Nanobody Mutations Against L-Dopachrome Isomerase, One Variant at a Time

The target is L-dopachrome isomerase from Strongyloididae.

Target sequence: MPYVRLFSNLPETSFTDAFCTEFTDLLAEKLGKDKSRIVMLVQPHTIMSSGGVPGQPSIWIEINNVGQLSPRQTQELSRDLTHFVMEKTTIPRESISILYFDMSPDMVARGGITIAESIAGLK
Starting nanobody: QVQLQESGGGLVQAGGSLRLSCAASGSPISLYTTGWYRQAPGKQRELLASINSEGNIIYADSVKDRFTISRDNAKNTVYLQINSLKPEDTAVYYCNSYRILRGRLDGEYWGQGTQVTVSS

Backbone model:
């Protein structure tokens, strides 16, 4: 069950409904997950700097995944997501950062129950 | 194979304007995302503006009120109009074009750069 946070100093018009839908579809395909389980939060208009230079167009993505991602998965996902963002937002690859977090099923909850409880079928 | 050639730089007084040109050969520039960058001595290269194949444009905050990017598909050229020039705008200006095809980078090209020098 991936939870995605995207931060950017770009305006909200760069992150349309189509951007969010296509990002979700790509992530679901690459992780082999049902897209209905992917949650995406986009925060535009964020103050950002890189290398001490403020105001350069930038995107920072956090992917919180329940379970473990292999190095091969993060390598392929990083390439594919970076190319997707380059295409949709027109910023250069060096302005796109992605962080991956492996989450325990015990540390994520939705609908008042943990993912671990959901997997166990509430027996 | 795409080649990019910048032109239009030179020496200009503060408050003046220049139009930089990024002429492409080998492929239609309209298929690419093209960005203008600059690099002053001892500083990192910075993005100024970019325009994609669909005509979507972004600007760096520092220049959005003074610089305008545009594209002329018939001339296979991307322009950067730089107005109200200041001495701190002195740099080598570069264009870069890249294309994403079927979700993958299909090519990325840089020009050789054009010098802009703004005198006080």

Nothing here was measured in a lab: the structures are computed, and each effect is called from a structure prediction model's score for the interface.

The starting nanobody serves as the template. The variant I100N + L105H changes two CDR3 residues. Ile100 packs against the target's His83 and Glu87, while Leu105 packs on His83 and hydrogen-bonds to it through its own backbone. The variant is far inferior by the score, so the template stays. Neither new residue is placed with confidence. Swapping two greasy side chains for polar ones may cost contact with the target, but the pair can't be separated.

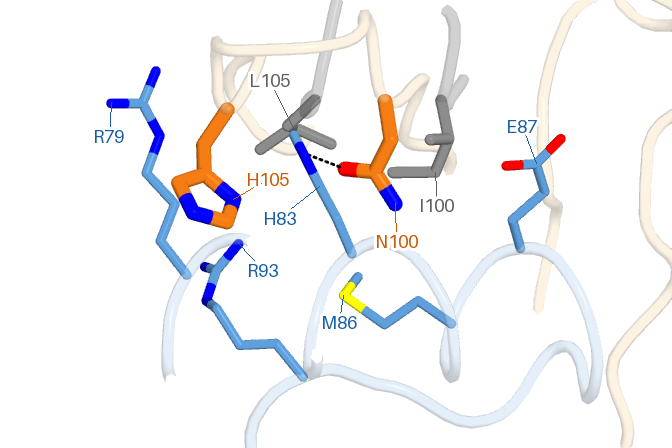
I100N + L105H, with the old side chains in gray, the new ones in orange and the target's Arg79, His83, Met86, Glu87 and Arg93 in blue. Only one of the repeated predictions is pictured each time, with dashes for its possible hydrogen bonds; some don't hold up in repeat predictions, and the text doesn't count them.

Y98W also falls in CDR3. Tyr98 packs on the target's Met86, and its side chain hydrogen-bonds to the backbone of Met86 and Ile91. The mutation is predicted to strengthen binding, and the variant becomes the template. Trp98 gives up those hydrogen bonds but packs on Met86, Thr90, Ile91 and Pro92, probably because its larger aromatic surface covers more of the target.

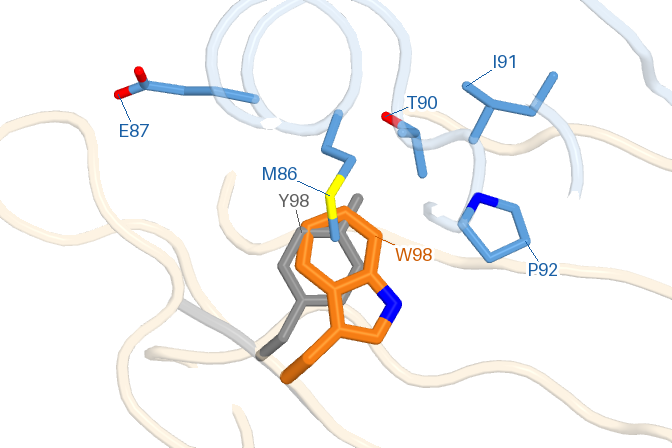
Y98W beside the target's Met86, Glu87, Thr90, Ile91 and Pro92.

W98H + I100T alters that new tryptophan together with Ile100, which now packs on the target's His83, Met86 and Glu87. This variant is much less likely to bind, by the model, and is dropped. Neither replacement has a trustworthy position. Both are smaller and more polar than what they replace, which may explain the fall, though not which mutation matters more.

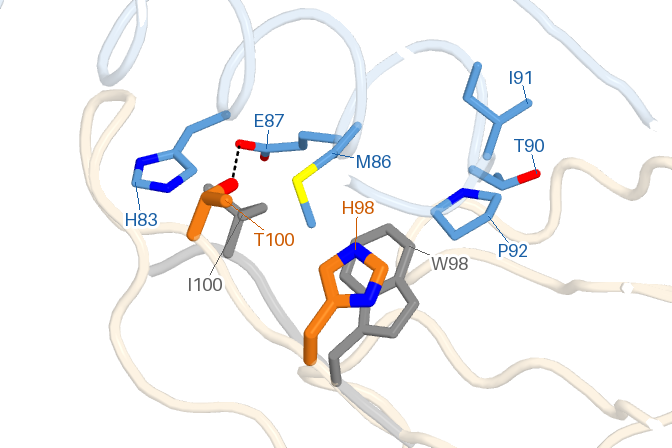
W98H + I100T near the target's His83, Met86, Glu87, Thr90, Ile91 and Pro92.

E54K + W98Y pairs a CDR2 mutation with one in CDR3. Glu54 has no steady contact with the target; Trp98 has the four packing partners described above. The variant is a poorer predicted binder, and the template is kept. Lys54 sits near the target's Lys88, a pairing of like charges, while Tyr98 packs only on Met86 and regains its hydrogen bonds to the backbone of Met86 and Ile91. Charge repulsion and lost aromatic surface could both contribute.

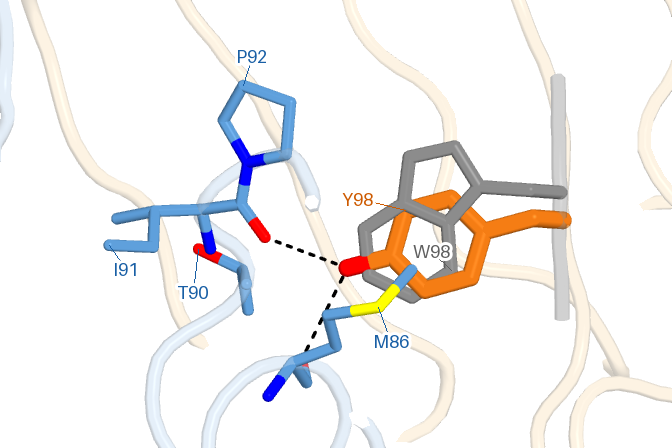
W98Y, from the variant E54K + W98Y, with the target's Met86, Thr90, Ile91 and Pro92.

S50T + N56R changes two CDR2 residues that each make only slight contact with the target's Thr90. The pair is predicted to boost binding, and this variant becomes the template. The side chain of Thr50 hydrogen-bonds to the backbone of Thr90. Arg56 packs on Ser14 and hydrogen-bonds to it, and also to the backbone of Lys88. The longer, polar arginine likely reaches partners that asparagine could not, but the gain belongs to the pair.

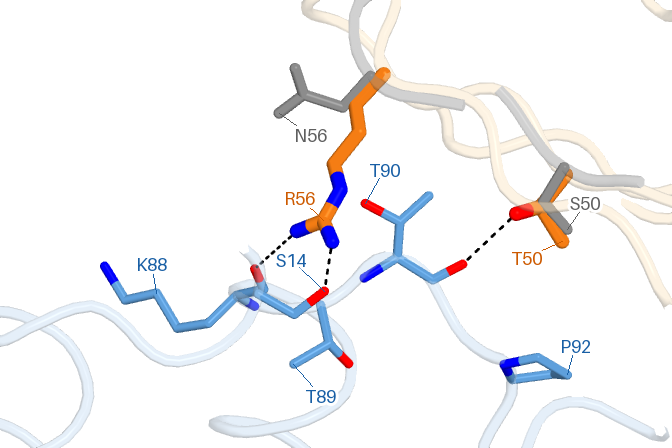
S50T + N56R facing the target's Ser14, Lys88, Thr89, Thr90 and Pro92.

R56H + L105Y touches both CDR2 and CDR3. Arg56 has the contacts just described; Leu105 packs on the target's His83 and Arg93, with its backbone hydrogen-bonded to His83. The variant is predicted to weaken binding greatly, and the template stands. His56 packs on Thr90 but loses the hydrogen bonds of Arg56. Tyr105 adds packing on Met86 yet loses the backbone hydrogen bond, and the neighboring Arg104 loses its salt bridge with the target's Asp80. The shorter histidine and the bulkier tyrosine are both plausible causes.

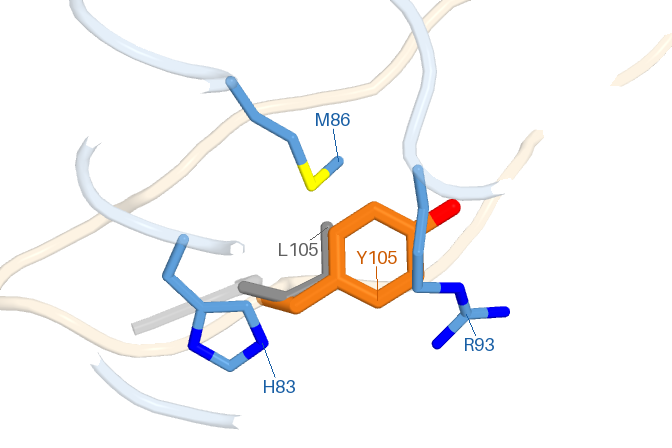
L105Y, from the variant R56H + L105Y, by the target's His83, Met86 and Arg93.

I100Y tests CDR3 position 100 alone, where isoleucine packs on the target's His83, Met86 and Glu87. By the model, the variant is far less likely to bind, and the template remains. Tyr100 has no reliable placement, so its contacts explain little. Perhaps a large ring with a polar hydroxyl doesn't suit a spot that accepts a compact, greasy side chain.

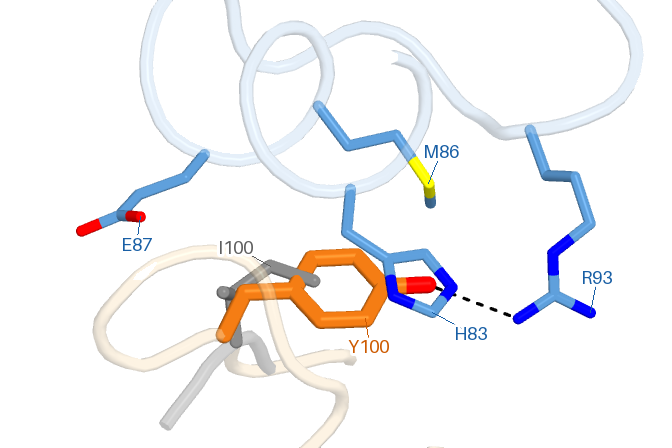
I100Y with the target's His83, Met86, Glu87 and Arg93.

T50D + R104I alters CDR2 and CDR3. Thr50 hydrogen-bonds to the backbone of the target's Thr90. Arg104 forms a salt bridge with Asp80 and packs on Arg79, despite sitting near the like charges of Arg79 and Lys30. The variant is inferior by a wide margin on the score and is not kept. Neither new residue is positioned with confidence. Isoleucine cannot replace arginine's charge opposite Asp80, which may matter, but Asp50 could also be to blame.

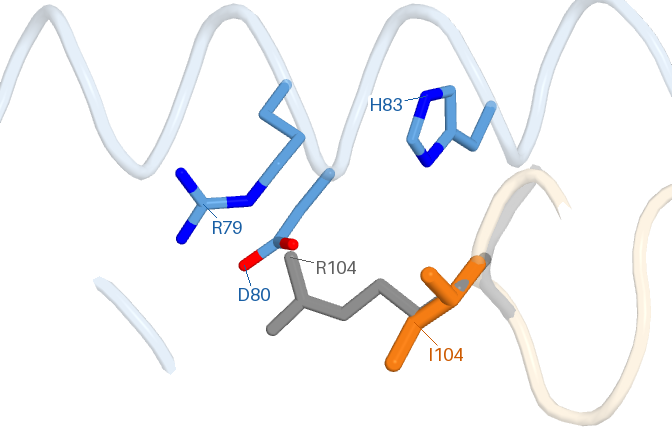
R104I, from the variant T50D + R104I, laid onto the earlier design's pose, with the target's Arg79, Asp80 and His83.

N52H is a single mutation in CDR2. Asn52 packs on the target's Thr90 and hydrogen-bonds to it. The variant is a much poorer predicted binder, and the template holds. His52 still packs on Thr90, but its hydrogen bond now goes to the backbone of Glu87. One hydrogen bond has replaced another, so the contacts don't account for such a large drop.

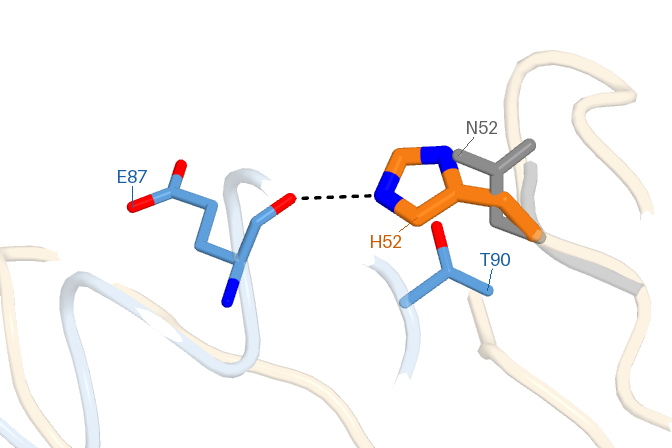
N52H next to the target's Glu87 and Thr90.

W98F keeps an aromatic ring at position 98 in place of the tryptophan that packs on the target's Met86, Thr90, Ile91 and Pro92. The mutation is predicted to diminish binding sharply, and it is set aside. Phe98 packs on Met86 alone. Its smaller ring probably covers too little of the target.

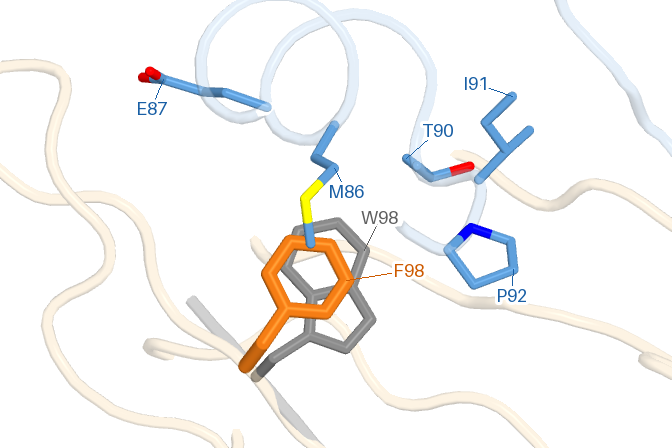
W98F against the target's Met86, Glu87, Thr90, Ile91 and Pro92.

I51F + L105M combines a CDR2 residue that only grazes the target's Thr90 with Leu105, which packs on His83 and Arg93 and holds His83 through its backbone. The variant is far inferior by the score, leaving the template unchanged. Phe51 has no steady contact. Met105 packs on His83 and Met86 but loses both Arg93 and the backbone hydrogen bond. Those losses may contribute, though the bulkier Phe51 cannot be excluded.

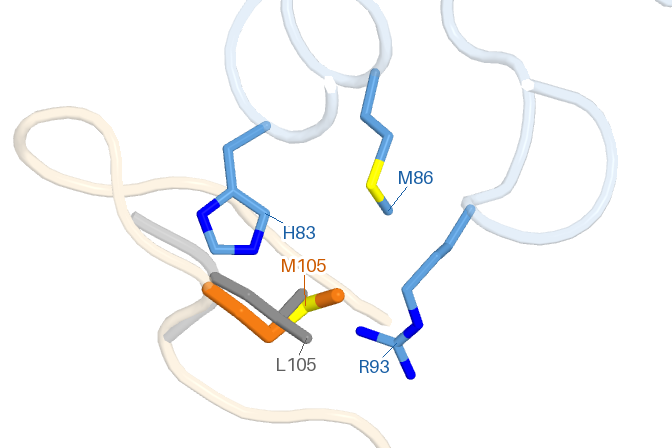
L105M, from the variant I51F + L105M, with the target's His83, Met86 and Arg93.

I58Y changes a CDR2 isoleucine that packs on the target's Leu10, Pro57 and Ile91. It makes for a much poorer predicted binder, and the template is retained. Tyr58 keeps Leu10 and Pro57 but not Ile91, and the binder's Asp61 loses its backbone hydrogen bond with Gly55. The larger, more polar side chain may simply fit this greasy spot less well.

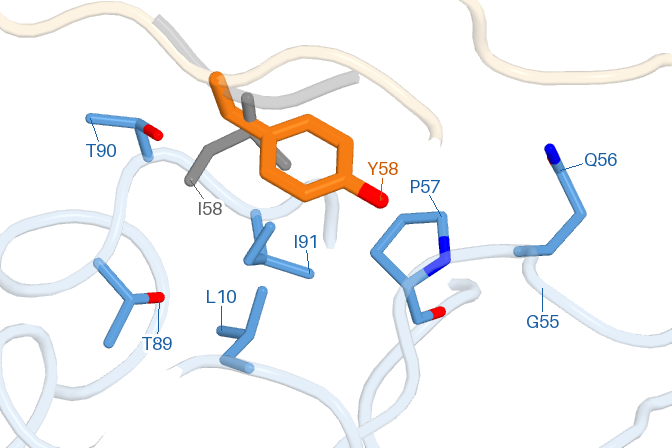
I58Y around the target's Leu10, Gly55, Gln56, Pro57, Thr89, Thr90 and Ile91.

L105A trims Leu105, with its packing on the target's His83 and Arg93 and its backbone hydrogen bond to His83. Binding is predicted to weaken greatly, so the mutation isn't carried forward. Ala105 packs only on His83, and the backbone hydrogen bond is gone. Alanine is probably too small to fill leucine's place.

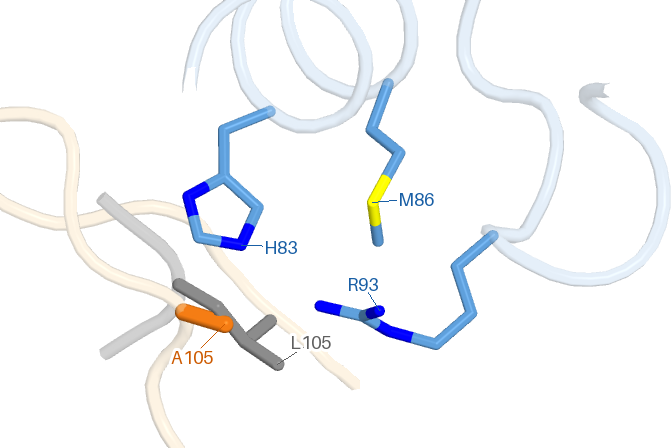
L105A near the target's His83, Met86 and Arg93.

T33H + R56A joins CDR1 to CDR2. Thr33 makes slight contact with the target's Thr90, whereas Arg56 hydrogen-bonds to Ser14 and to the backbone of Lys88. The variant is far less likely to bind, by the model, and the template stays in place. His33 only grazes Met86 and Glu87, and Ala56 only grazes Thr90. Alanine's side chain cannot form hydrogen bonds, a likely part of the loss, but His33 may share the blame.

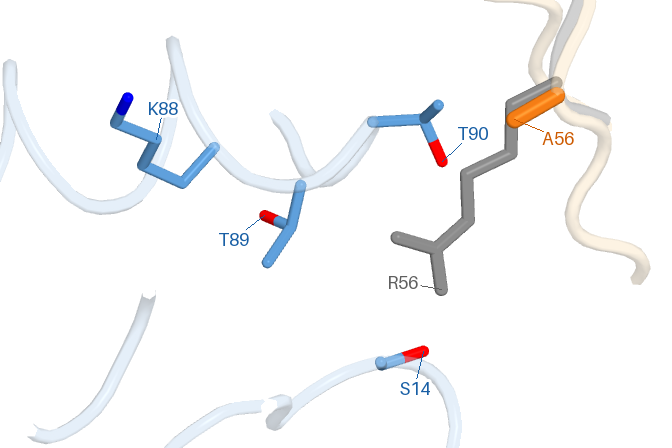
R56A, from the variant T33H + R56A, by the target's Ser14, Lys88, Thr89 and Thr90.

T33A + W98Y changes the same CDR1 threonine, along with Trp98 and its broad packing on the target. The pair is inferior by a large margin on the score and is rejected. Ala33 packs on Thr90, while Tyr98 packs on Met86 and Thr90 and hydrogen-bonds to the backbone of Met86. Contact with Ile91 and Pro92 is lost at position 98, consistent with tyrosine's smaller aromatic surface, though Ala33 clouds the reading.

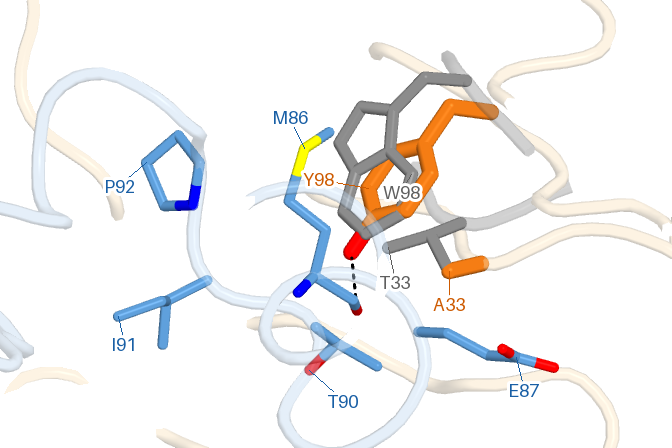
T33A + W98Y with the target's Met86, Glu87, Thr90, Ile91 and Pro92.

I100V + L105F changes two greasy CDR3 residues: Ile100, on the target's His83, Met86 and Glu87, and Leu105, on His83 and Arg93. The combination is predicted to diminish binding severely, and the template survives. Val100 keeps all three partners. Phe105 adds Met86 but loses the backbone hydrogen bond to His83, and Arg104 again loses its salt bridge with Asp80. The bulkier ring at 105 may be responsible, but the shorter valine isn't cleared.

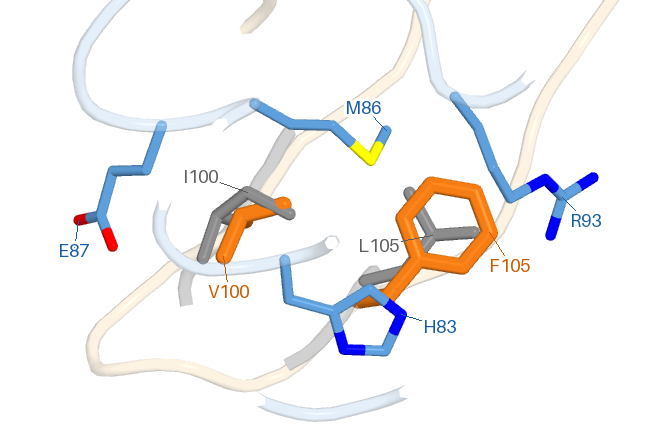
I100V + L105F beside the target's His83, Met86, Glu87 and Arg93.

T50S + I100P affects Thr50, whose side chain hydrogen-bonds to the backbone of the target's Thr90, and Ile100 with its three packing partners. The variant is a far poorer predicted binder, and the template is unchanged. Neither new residue is placed reliably. Proline restricts the backbone, which could disturb the CDR3 loop, but the two effects remain tangled.

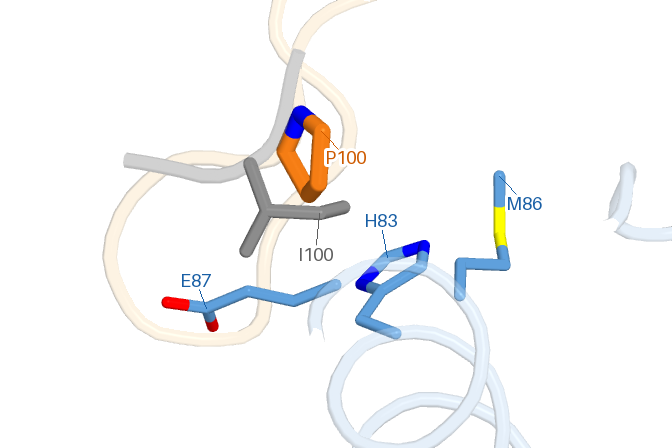
I100P, from the variant T50S + I100P, with the target's His83, Met86 and Glu87.

T33I replaces the CDR1 threonine that only grazes the target's Thr90. Alone, this mutation is predicted to weaken binding, and the template is kept. Ile33 does pack on Thr90, but elsewhere Tyr37 loses its hydrogen bond to Glu94, Asn52 loses its own to Thr90, and Trp98 no longer packs on Pro92. The added greasy contact probably doesn't repay those losses.

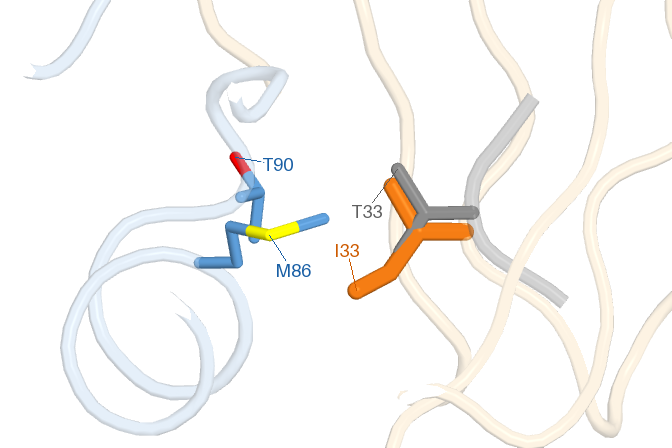
T33I with the target's Met86 and Thr90.

The best design overall is therefore the template carrying Y98W, S50T and N56R. It is a far better predicted binder than the starting nanobody, though the model is only moderately confident in its interface.

Final nanobody: QVQLQESGGGLVQAGGSLRLSCAASGSPISLYTTGWYRQAPGKQRELLATINSEGRIIYADSVKDRFTISRDNAKNTVYLQINSLKPEDTAVYYCNSWRILRGRLDGEYWGQGTQVTVSS

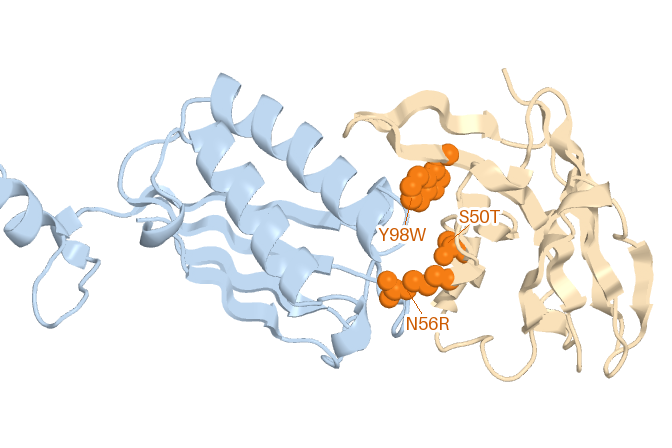
The whole final complex, with the target in pale blue, the binder in pale orange and the side chains that differ from the start as orange spheres.

What does this target want from a binder? The predictions favor a broad aromatic side chain at position 98, lying over the target's Met86, Thr90, Ile91 and Pro92. Tryptophan does better than tyrosine or phenylalanine in single swaps, and histidine fares badly in a pair.

Around it, they favor compact, greasy residues: isoleucine at 100 and 58, and leucine at 105. Tyrosine at 100 or 58 and alanine at 105 each cost a lot alone. The other replacements at 100 and 105 also fall, but always with a partner mutation.

In CDR2, the predictions favor polar side chains that hydrogen-bond around Ser14, Lys88 and Thr90: threonine at 50, asparagine at 52 and arginine at 56. Only position 52 was tested alone, so the shares of 50 and 56 remain open. A small threonine at 33 looks preferable to isoleucine.

Charge deserves care too. Arg104 opposite the target's Asp80 and Glu108 opposite Arg93 are sensible pairings to keep, although Arg104 was never tested alone and Glu108 was never changed. A lysine at 54, close to the target's Lys88, looks unwise, with the caveat that it was tried only alongside the loss of Trp98.